# A nanobody against a Polaribacter plasmid stabilization protein

The target, a plasmid stabilization protein from Polaribacter: MRIVWNQNALDSLDKNINHLKKNWSTDVLVNFLDIVDEKVELLKTYPEMGIICEFKPIFRQLVITKHITLFYEVETDEIYLHLFWLNFSDSLELQMLLS

The starting nanobody: QVQLQESGGGLVQPGGSLRLSCAASGSISSFYRMGWYRQPPGKQREWVATILRQESKLYADSVKGRFAISRDNAKNTVYLQMNDLKPEDTAVYYCNAGFFRGGSWGQGTQVTVSS

Co-folded model of the target and the binder:
Amino acid sequence: MRIVWNQNALDSLDKNINHLKKNWSTDVLVNFLDIVDEKVELLKTYPEMGIICEFKPIFRQLVITKHITLFYEVETDEIYLHLFWLNFSDSLELQMLLS
Amino acid sequence: QVQLQESGGGLVQPGGSLRLSCAASGSISSFYRMGWYRQPPGKQREWVATILRQESKLYADSVKGRFAISRDNAKNTVYLQMNDLKPEDTAVYYCNAGFFRGGSWGQGTQVTVSS
Repeated sequence: MRIVWNQNALDSLDKNINHLKKNWSTDVLVNFLDIVDEKVELLKTYPEMGIICEFKPIFRQLVITKHITLFYEVETDEIYLHLFWLNFSDSLELQMLLS
Repeated sequence: QVQLQESGGGLVQPGGSLRLSCAASGSISSFYRMGWYRQPPGKQREWVATILRQESKLYADSVKGRFAISRDNAKNTVYLQMNDLKPEDTAVYYCNAGFFRGGSWGQGTQVTVSS
């Protein structure tokens, strides 16, 4: 399976990195990047490891940390990363970003 | 599949400088992050520096102000400039690239800082 990073996934990842830089130690940030790398690699082998997103079932959601969830889509030969979401943020904004 | 090859290690006296290079077999502009790790003798591998796709640069506290990470996309190469080297910087240094080949690692280059 190939991983395809869409622009919203890249932008939201950057936003979460900036949040972690501002509010947490560098060690927490580097550990988060290591977890993203590990879980995205696992998706190549286990594309359905994330649970189905209730309000938009074409997407799956995978917990990266207790604070950040990845929303992604599985196609025939590709996995599309759509959004890194800070958990417990505005749920209306989440639904609009995934529409 | 991207292959990574480190070079530029060697023996240097305390206070000296070295520049490490990490040459990639493919485009580095598509990686979200590239970075340097090191393994001191008898110790676990530890993080040193990271460069992100938007040129954001992160450093371990132990090297901040002394080391500088950079990249040259035209040459598909990431650099680690190491200044004011100390005996505790002695290690095998590894290059890593993430998010496309998850944990893609070079073979390492030895840096020894000794009087």

The site was mostly helical. Target residues L10, L13, I17, L29, V30, L33 and V36, with W5 from a strand, formed a hydrophobic surface, flanked by D11, D14, N18 and K21 along one helix and by D34 and D37 along another. The nanobody met it with all three CDRs and with framework residues Y37 and W47. Numbering runs sequentially along each chain and follows no antibody scheme.

All structures and binding changes described here were computed, and none was checked by measurement. Each variant was compared with the baseline, the best design up to that point.

## The loops facing target D14 and D37

R53A, in CDR2, was predicted to strengthen binding greatly. The arginine had formed a salt bridge with target D14 and rested against L10, and alanine kept only the L10 contact. The pose also shifted: binder Y32 left target D14 and I17, settled against W5, and hydrogen-bonded to D37 and the backbone of L33, while binder F99 lost its contact with W5. Removing the long side chain probably allowed a fit worth more than the salt bridge. This variant became the baseline.

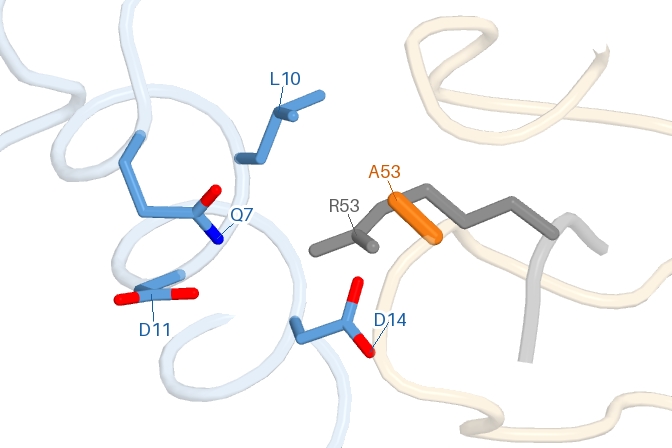
R53A beside target Q7, L10, D11 and D14, with the old side chain gray, the new one orange and target residues blue. Dashes in these pictures mark polar contacts in a single prediction; the text goes by what most predictions agree on, which may be fewer bonds.

With Y32S, L58F and F100K together, predicted binding was far weaker. The variant could not be placed reliably on the target. In the baseline, Y32 had touched target W5, L13 and D37, L58 had lain against I17, K21 and L29, and F100 had made no consistent contact. Serine could hardly replace the tyrosine ring, and phenylalanine may have crowded the leucine's site, but their effects could not be separated.

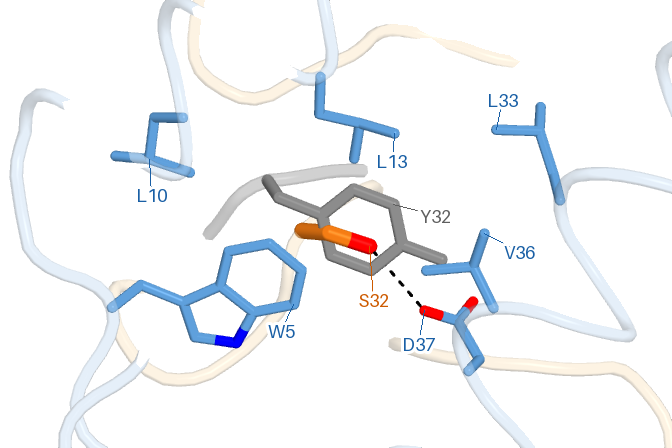
Y32S with target W5, L10, L13, L33, V36 and D37.

The combination Q54E, G98S and F99A underperformed badly in silico, also without a trustworthy pose. Q54 had hydrogen-bonded to target D11 and lain against D11 and D14, so a glutamate there would plausibly be repelled. In CDR3, G98 had only grazed target D37, while F99 had offered it a ring that alanine lacks.

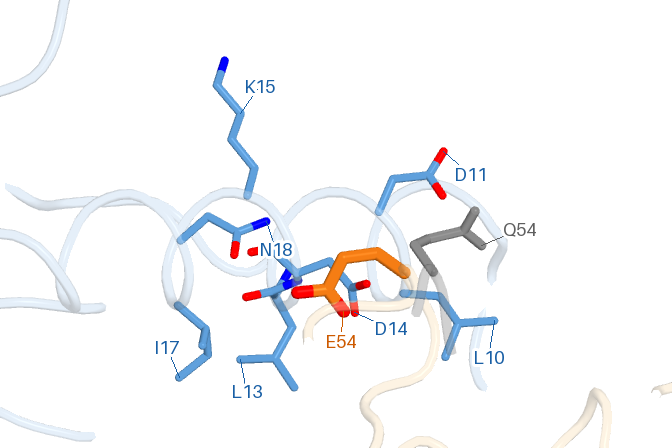
Q54E, laid onto the baseline pose, near target D11, D14 and their neighbors.

## CDR2 along the helix from target D11 to K21

S56T, F99Q and R101L were together predicted to boost binding. T56 kept the serine's hydrogen bonds to target D14 and traded one to N18 for close contact with I17 and N18, as suits a residue that adds a methyl while retaining a hydroxyl. Q99 lay against target D37 as phenylalanine had, and neither residue at 101 made a stable contact. Position 56 showed the clearest change, though it was not isolated. All three substitutions were carried forward.

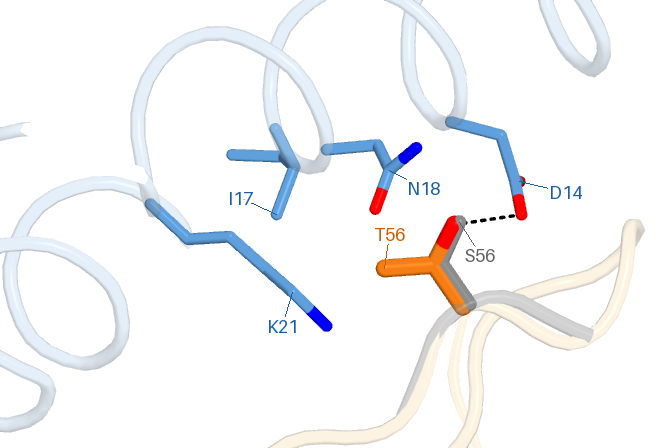
S56T with target D14, I17, N18 and K21.

Adding Q54M, K57T and G98S strengthened predicted binding again. Methionine gave up the hydrogen bond to target D11 but still lay along D11 and D14, with its backbone bonded to D14. T57 kept the backbone hydrogen bond to target K21, S98 merely brushed D37, and binder K64 lost a hydrogen bond to target T26. The contacts did not explain the gain, although removing a positive charge near target K21 may have contributed. This became the new baseline.

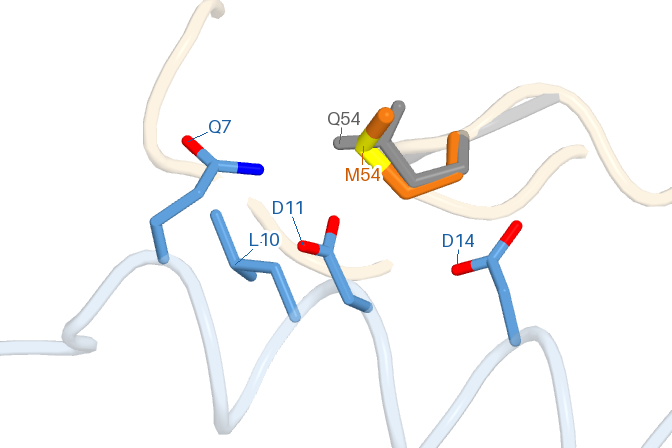
Q54M with target Q7, L10, D11 and D14.

M54H, on its own, was expected to hurt binding. Histidine added hydrogen bonds to target Q7 and D11, but the backbone of binder E55 lost its bond to target D14, and binder L58 came away from target I17. The rigid ring seemed to win its local bonds at the expense of the rest of the loop.

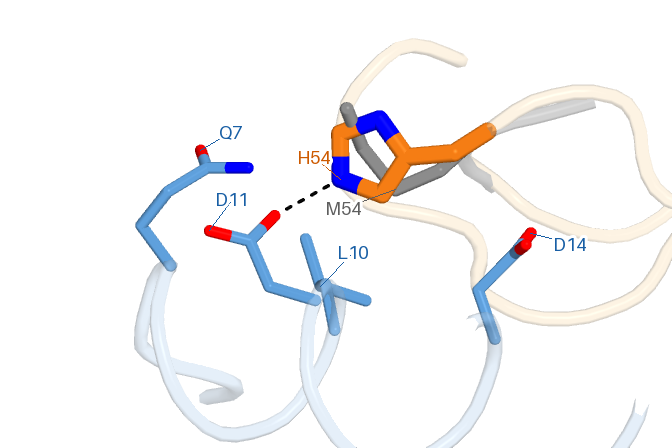
M54H with target Q7, L10, D11 and D14.

For L52H, Y59N and L101K, predicted binding was much weaker, and no dependable pose emerged. L52 had sat among target D14, I17 and L33, a largely hydrophobic spot likely to suit histidine poorly. Y59 had only skimmed target T26, and L101 had by this stage come to rest against D37. Position 52 was the natural suspect, but was not tested alone.

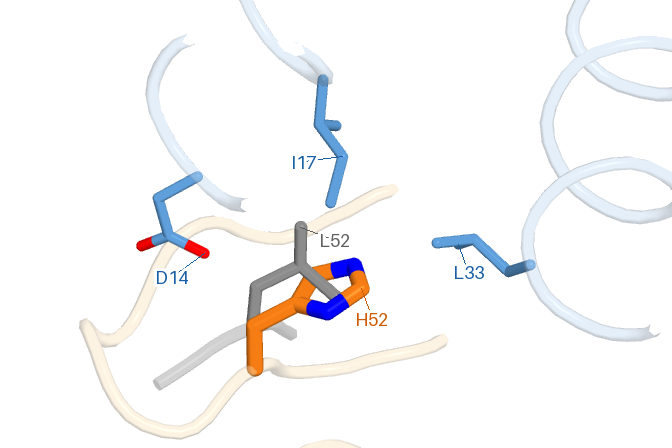
L52H with target D14, I17 and L33.

E55G left predicted binding essentially unchanged. Position 55 hydrogen-bonded to target D14 through its backbone, and glycine did the same, suggesting that the side chain mattered little. New contacts of binder M54 with target L10 and binder L101 with target E41 brought no clear benefit, and the baseline retained E55.

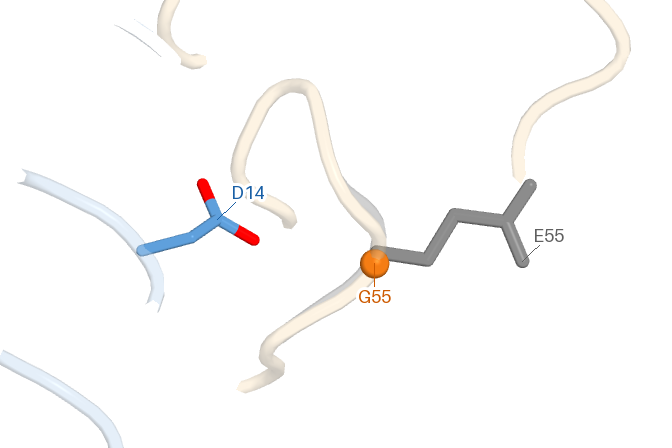
E55G beside target D14.

S30M, R33K and T56R were jointly predicted to diminish binding sharply. R56 formed a salt bridge with target D14, but lost the backbone bond to it and brought a positive charge close to K21. Binder L52 drew away from target D14 and I17, and the M54 backbone lost its bond to D14. In CDR1, K33 kept the salt bridges to target D34 and D37 but not the hydrogen bond to the L33 backbone, while M30 lost the serine's faint contacts with W5 and L10. Charge repulsion and a loosened CDR2 may have outweighed the new salt bridge.

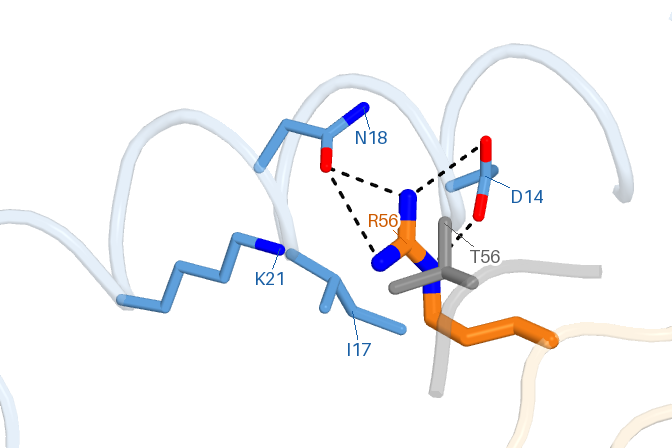
T56R with target D14, I17, N18 and K21.

A variant carrying M54S, F100G and L101R fell far below the baseline in silico. S54 hydrogen-bonded to target D14, but lost the D11 contact and its own backbone bond to D14. Binder L52 and the backbones of E55 and T56 also let go of that aspartate. In CDR3, G100 gained a backbone bond to target D37, while R101 left D37 and only grazed D34. The unraveling around D14 looked like the main cost.

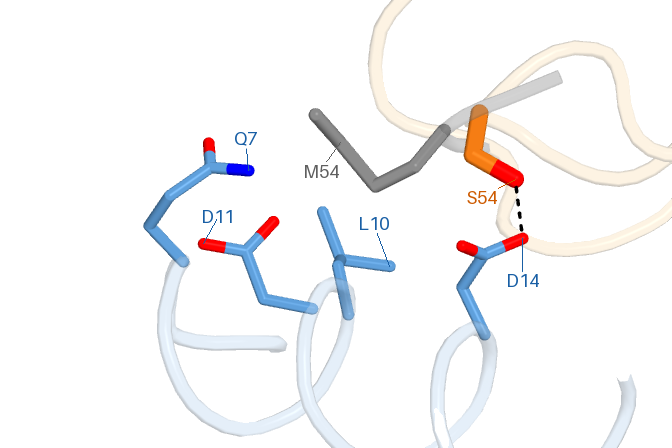
M54S with target Q7, L10, D11 and D14.

T56Q, L58I and Y59M were predicted to weaken binding. The longer Q56 reached target K21 and still bonded to D14, but lost N18, and the backbones of binder residues 54 to 56 no longer bonded to D14. Where L58 had fitted closely against target I17, K21 and L29, isoleucine made only glancing contacts. M59, like the tyrosine, hardly reached target T26. Both side-chain length at 56 and branching at 58 may have spoiled the fit.

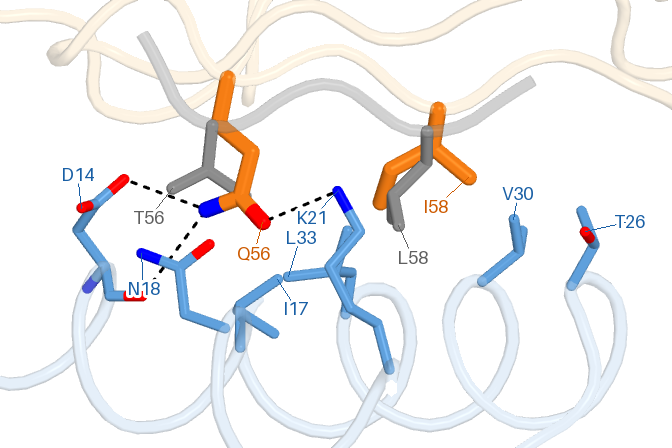
T56Q and L58I with target D14, I17, N18, K21 and nearby residues.

## The CDR1 and CDR2 footholds around target W5, D14 and L33

With S30D, Y32F and T56G, predicted binding became much weaker. F32 kept the ring contacts with target W5, L13, V36 and D37, but without a hydroxyl it could not bond to D37 or the L33 backbone. G56 retained only its backbone bond to target D14 and lost N18. D30 just brushed target W5 and added negative charge near an acidic site. Either missing hydroxyl, or the charge, could have contributed.

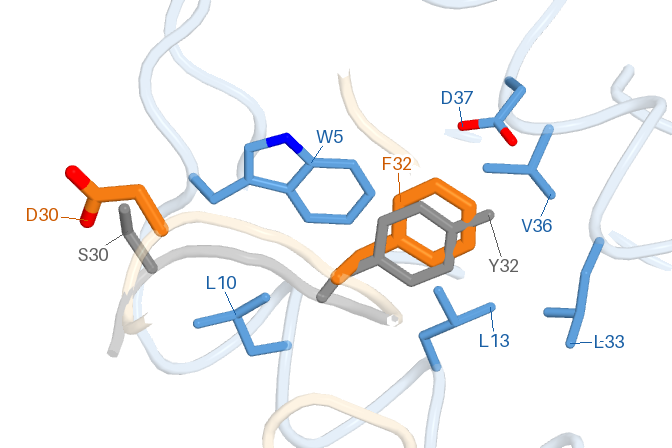
Y32F and S30D with target W5, L10, L13, L33, V36 and D37.

Y32N alone underperformed in silico. Asparagine still touched target W5 and hydrogen-bonded to D37, but lost L13, V36 and the bond to the L33 backbone. A polar group evidently could not stand in for the tyrosine's size and reach. This loss was milder than the preceding one, hinting that F32 had not been the sole problem there.

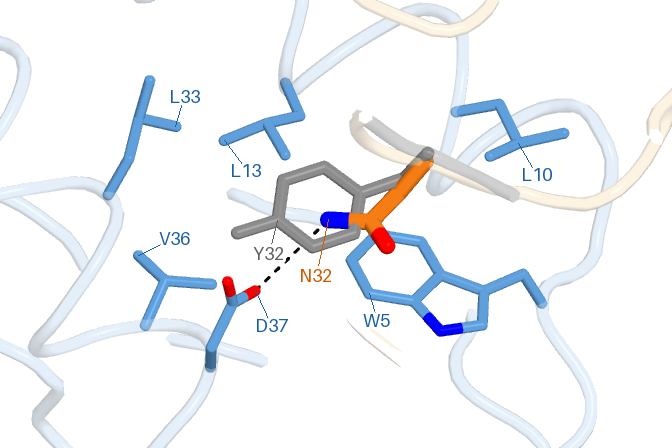
Y32N with target W5, L10, L13, L33, V36 and D37.

M54S by itself was expected to hurt binding severely. As in the earlier combination, serine gained a side-chain bond to target D14 but lost D11, while binder L52 and the backbones of residues 54 to 56 lost their hold on D14. The CDR3 substitutions were therefore not needed for a large loss. Methionine probably helped seat the loop so that its backbone could engage the aspartate.

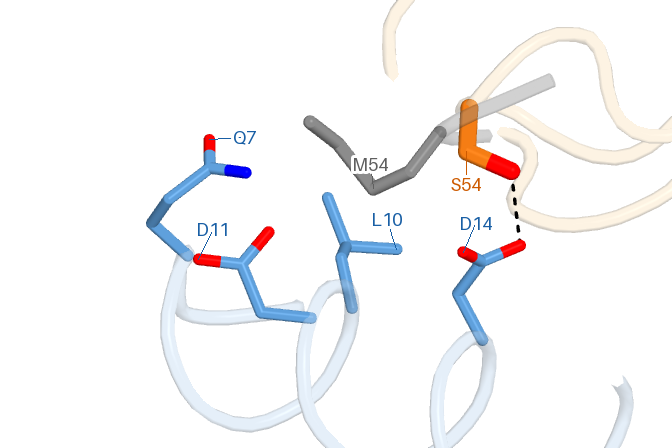
M54S alone, with target Q7, L10, D11 and D14.

Y32I, M54L and L58V together were predicted to weaken binding greatly. I32 touched only target W5 and L10 and made no hydrogen bonds, and V58 kept only L29. L54 lay against target L10, D11 and D14, but its backbone bond to D14 disappeared, as did that of binder E55. Binder A53 and T56 also lost close contact with target L10 and N18, respectively. Hydrophobicity without the matching shape was apparently not enough.

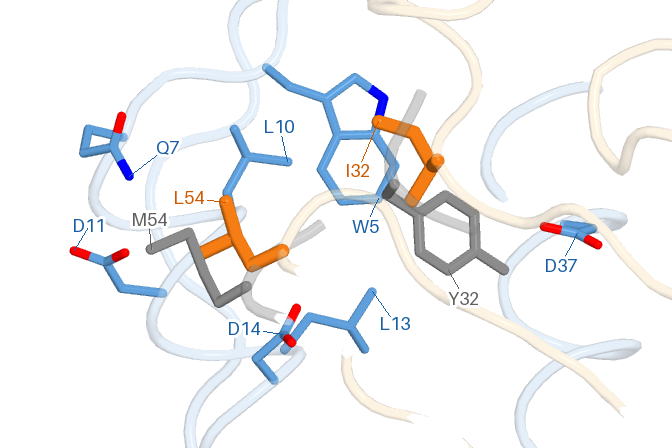
Y32I and M54L with target W5, D11, D14, D37 and nearby residues.

R33K, A53P and L101A were predicted to diminish binding substantially. K33 kept the salt bridge to target D37, but lost the one to D34 and the bond to the L33 backbone, probably because lysine cannot spread its bonds as widely as arginine. P53 and A101 still touched target L10 and D37, respectively. Binder L52 left target L33, however, and T56 lost its backbone bond to D14 and its bond to N18, so proline may also have distorted CDR2.

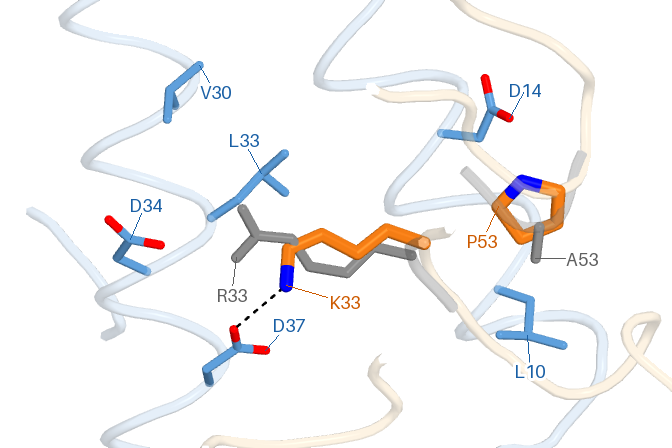
R33K and A53P with target L10, D14, V30, L33, D34 and D37.

## The whole interface

The best design carried R53A, Q54M, S56T, K57T, G98S, F99Q and R101L. Its modelled interface was confident, and its predicted binding was far stronger than that of the starting nanobody.

Final sequence: QVQLQESGGGLVQPGGSLRLSCAASGSISSFYRMGWYRQPPGKQREWVATILAMETTLYADSVKGRFAISRDNAKNTVYLQMNDLKPEDTAVYYCNASQFLGGSWGQGTQVTVSS

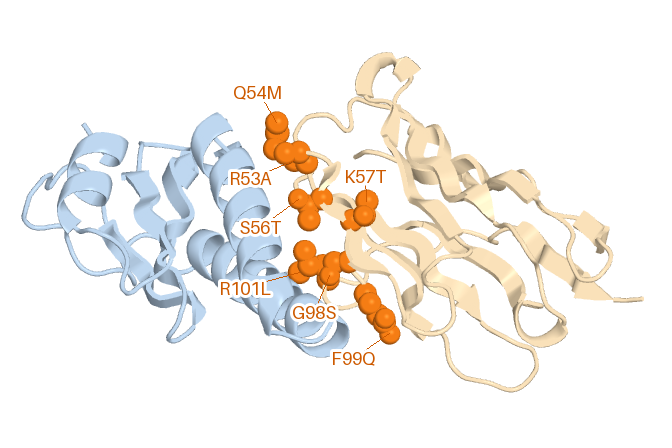
The final complex, with the target pale blue, the binder pale orange and side chains that differ from the start as orange spheres.

The predictions favored a binder anchored by CDR1 and CDR2. In CDR1, they favored tyrosine at 32, with its ring against target W5, L13 and V36 and its hydroxyl bonded to D37 and the L33 backbone, alongside arginine at 33 to bridge target D34 and D37. Binder L52 and L58 covered the hydrophobic stretch formed by target I17, L29 and L33, and framework W47 covered target T26 and V30.

Around target D14, the predictions favored a small alanine at binder position 53, a long, flexible methionine at 54 and a short, hydroxyl-bearing threonine at 56, with the backbone of residues 54 to 56 bonded to the aspartate. Position 55 tolerated glycine, and CDR3 kept little direct contact beyond L101 against target D37. The preferences at 53 and 54, and for tyrosine over asparagine at 32, rested on single substitutions, while those at 33, 52, 56 and 58 were inferred from combinations.

The predictions argued against shrinking binder Y32 or M54, and more tentatively against an acid at 54, a long side chain at 56, lysine at 33 or replacing the leucines at 52 and 58. Above all, they disfavored gaining a salt bridge or hydrogen bond at the cost of CDR2's close fit around target D14.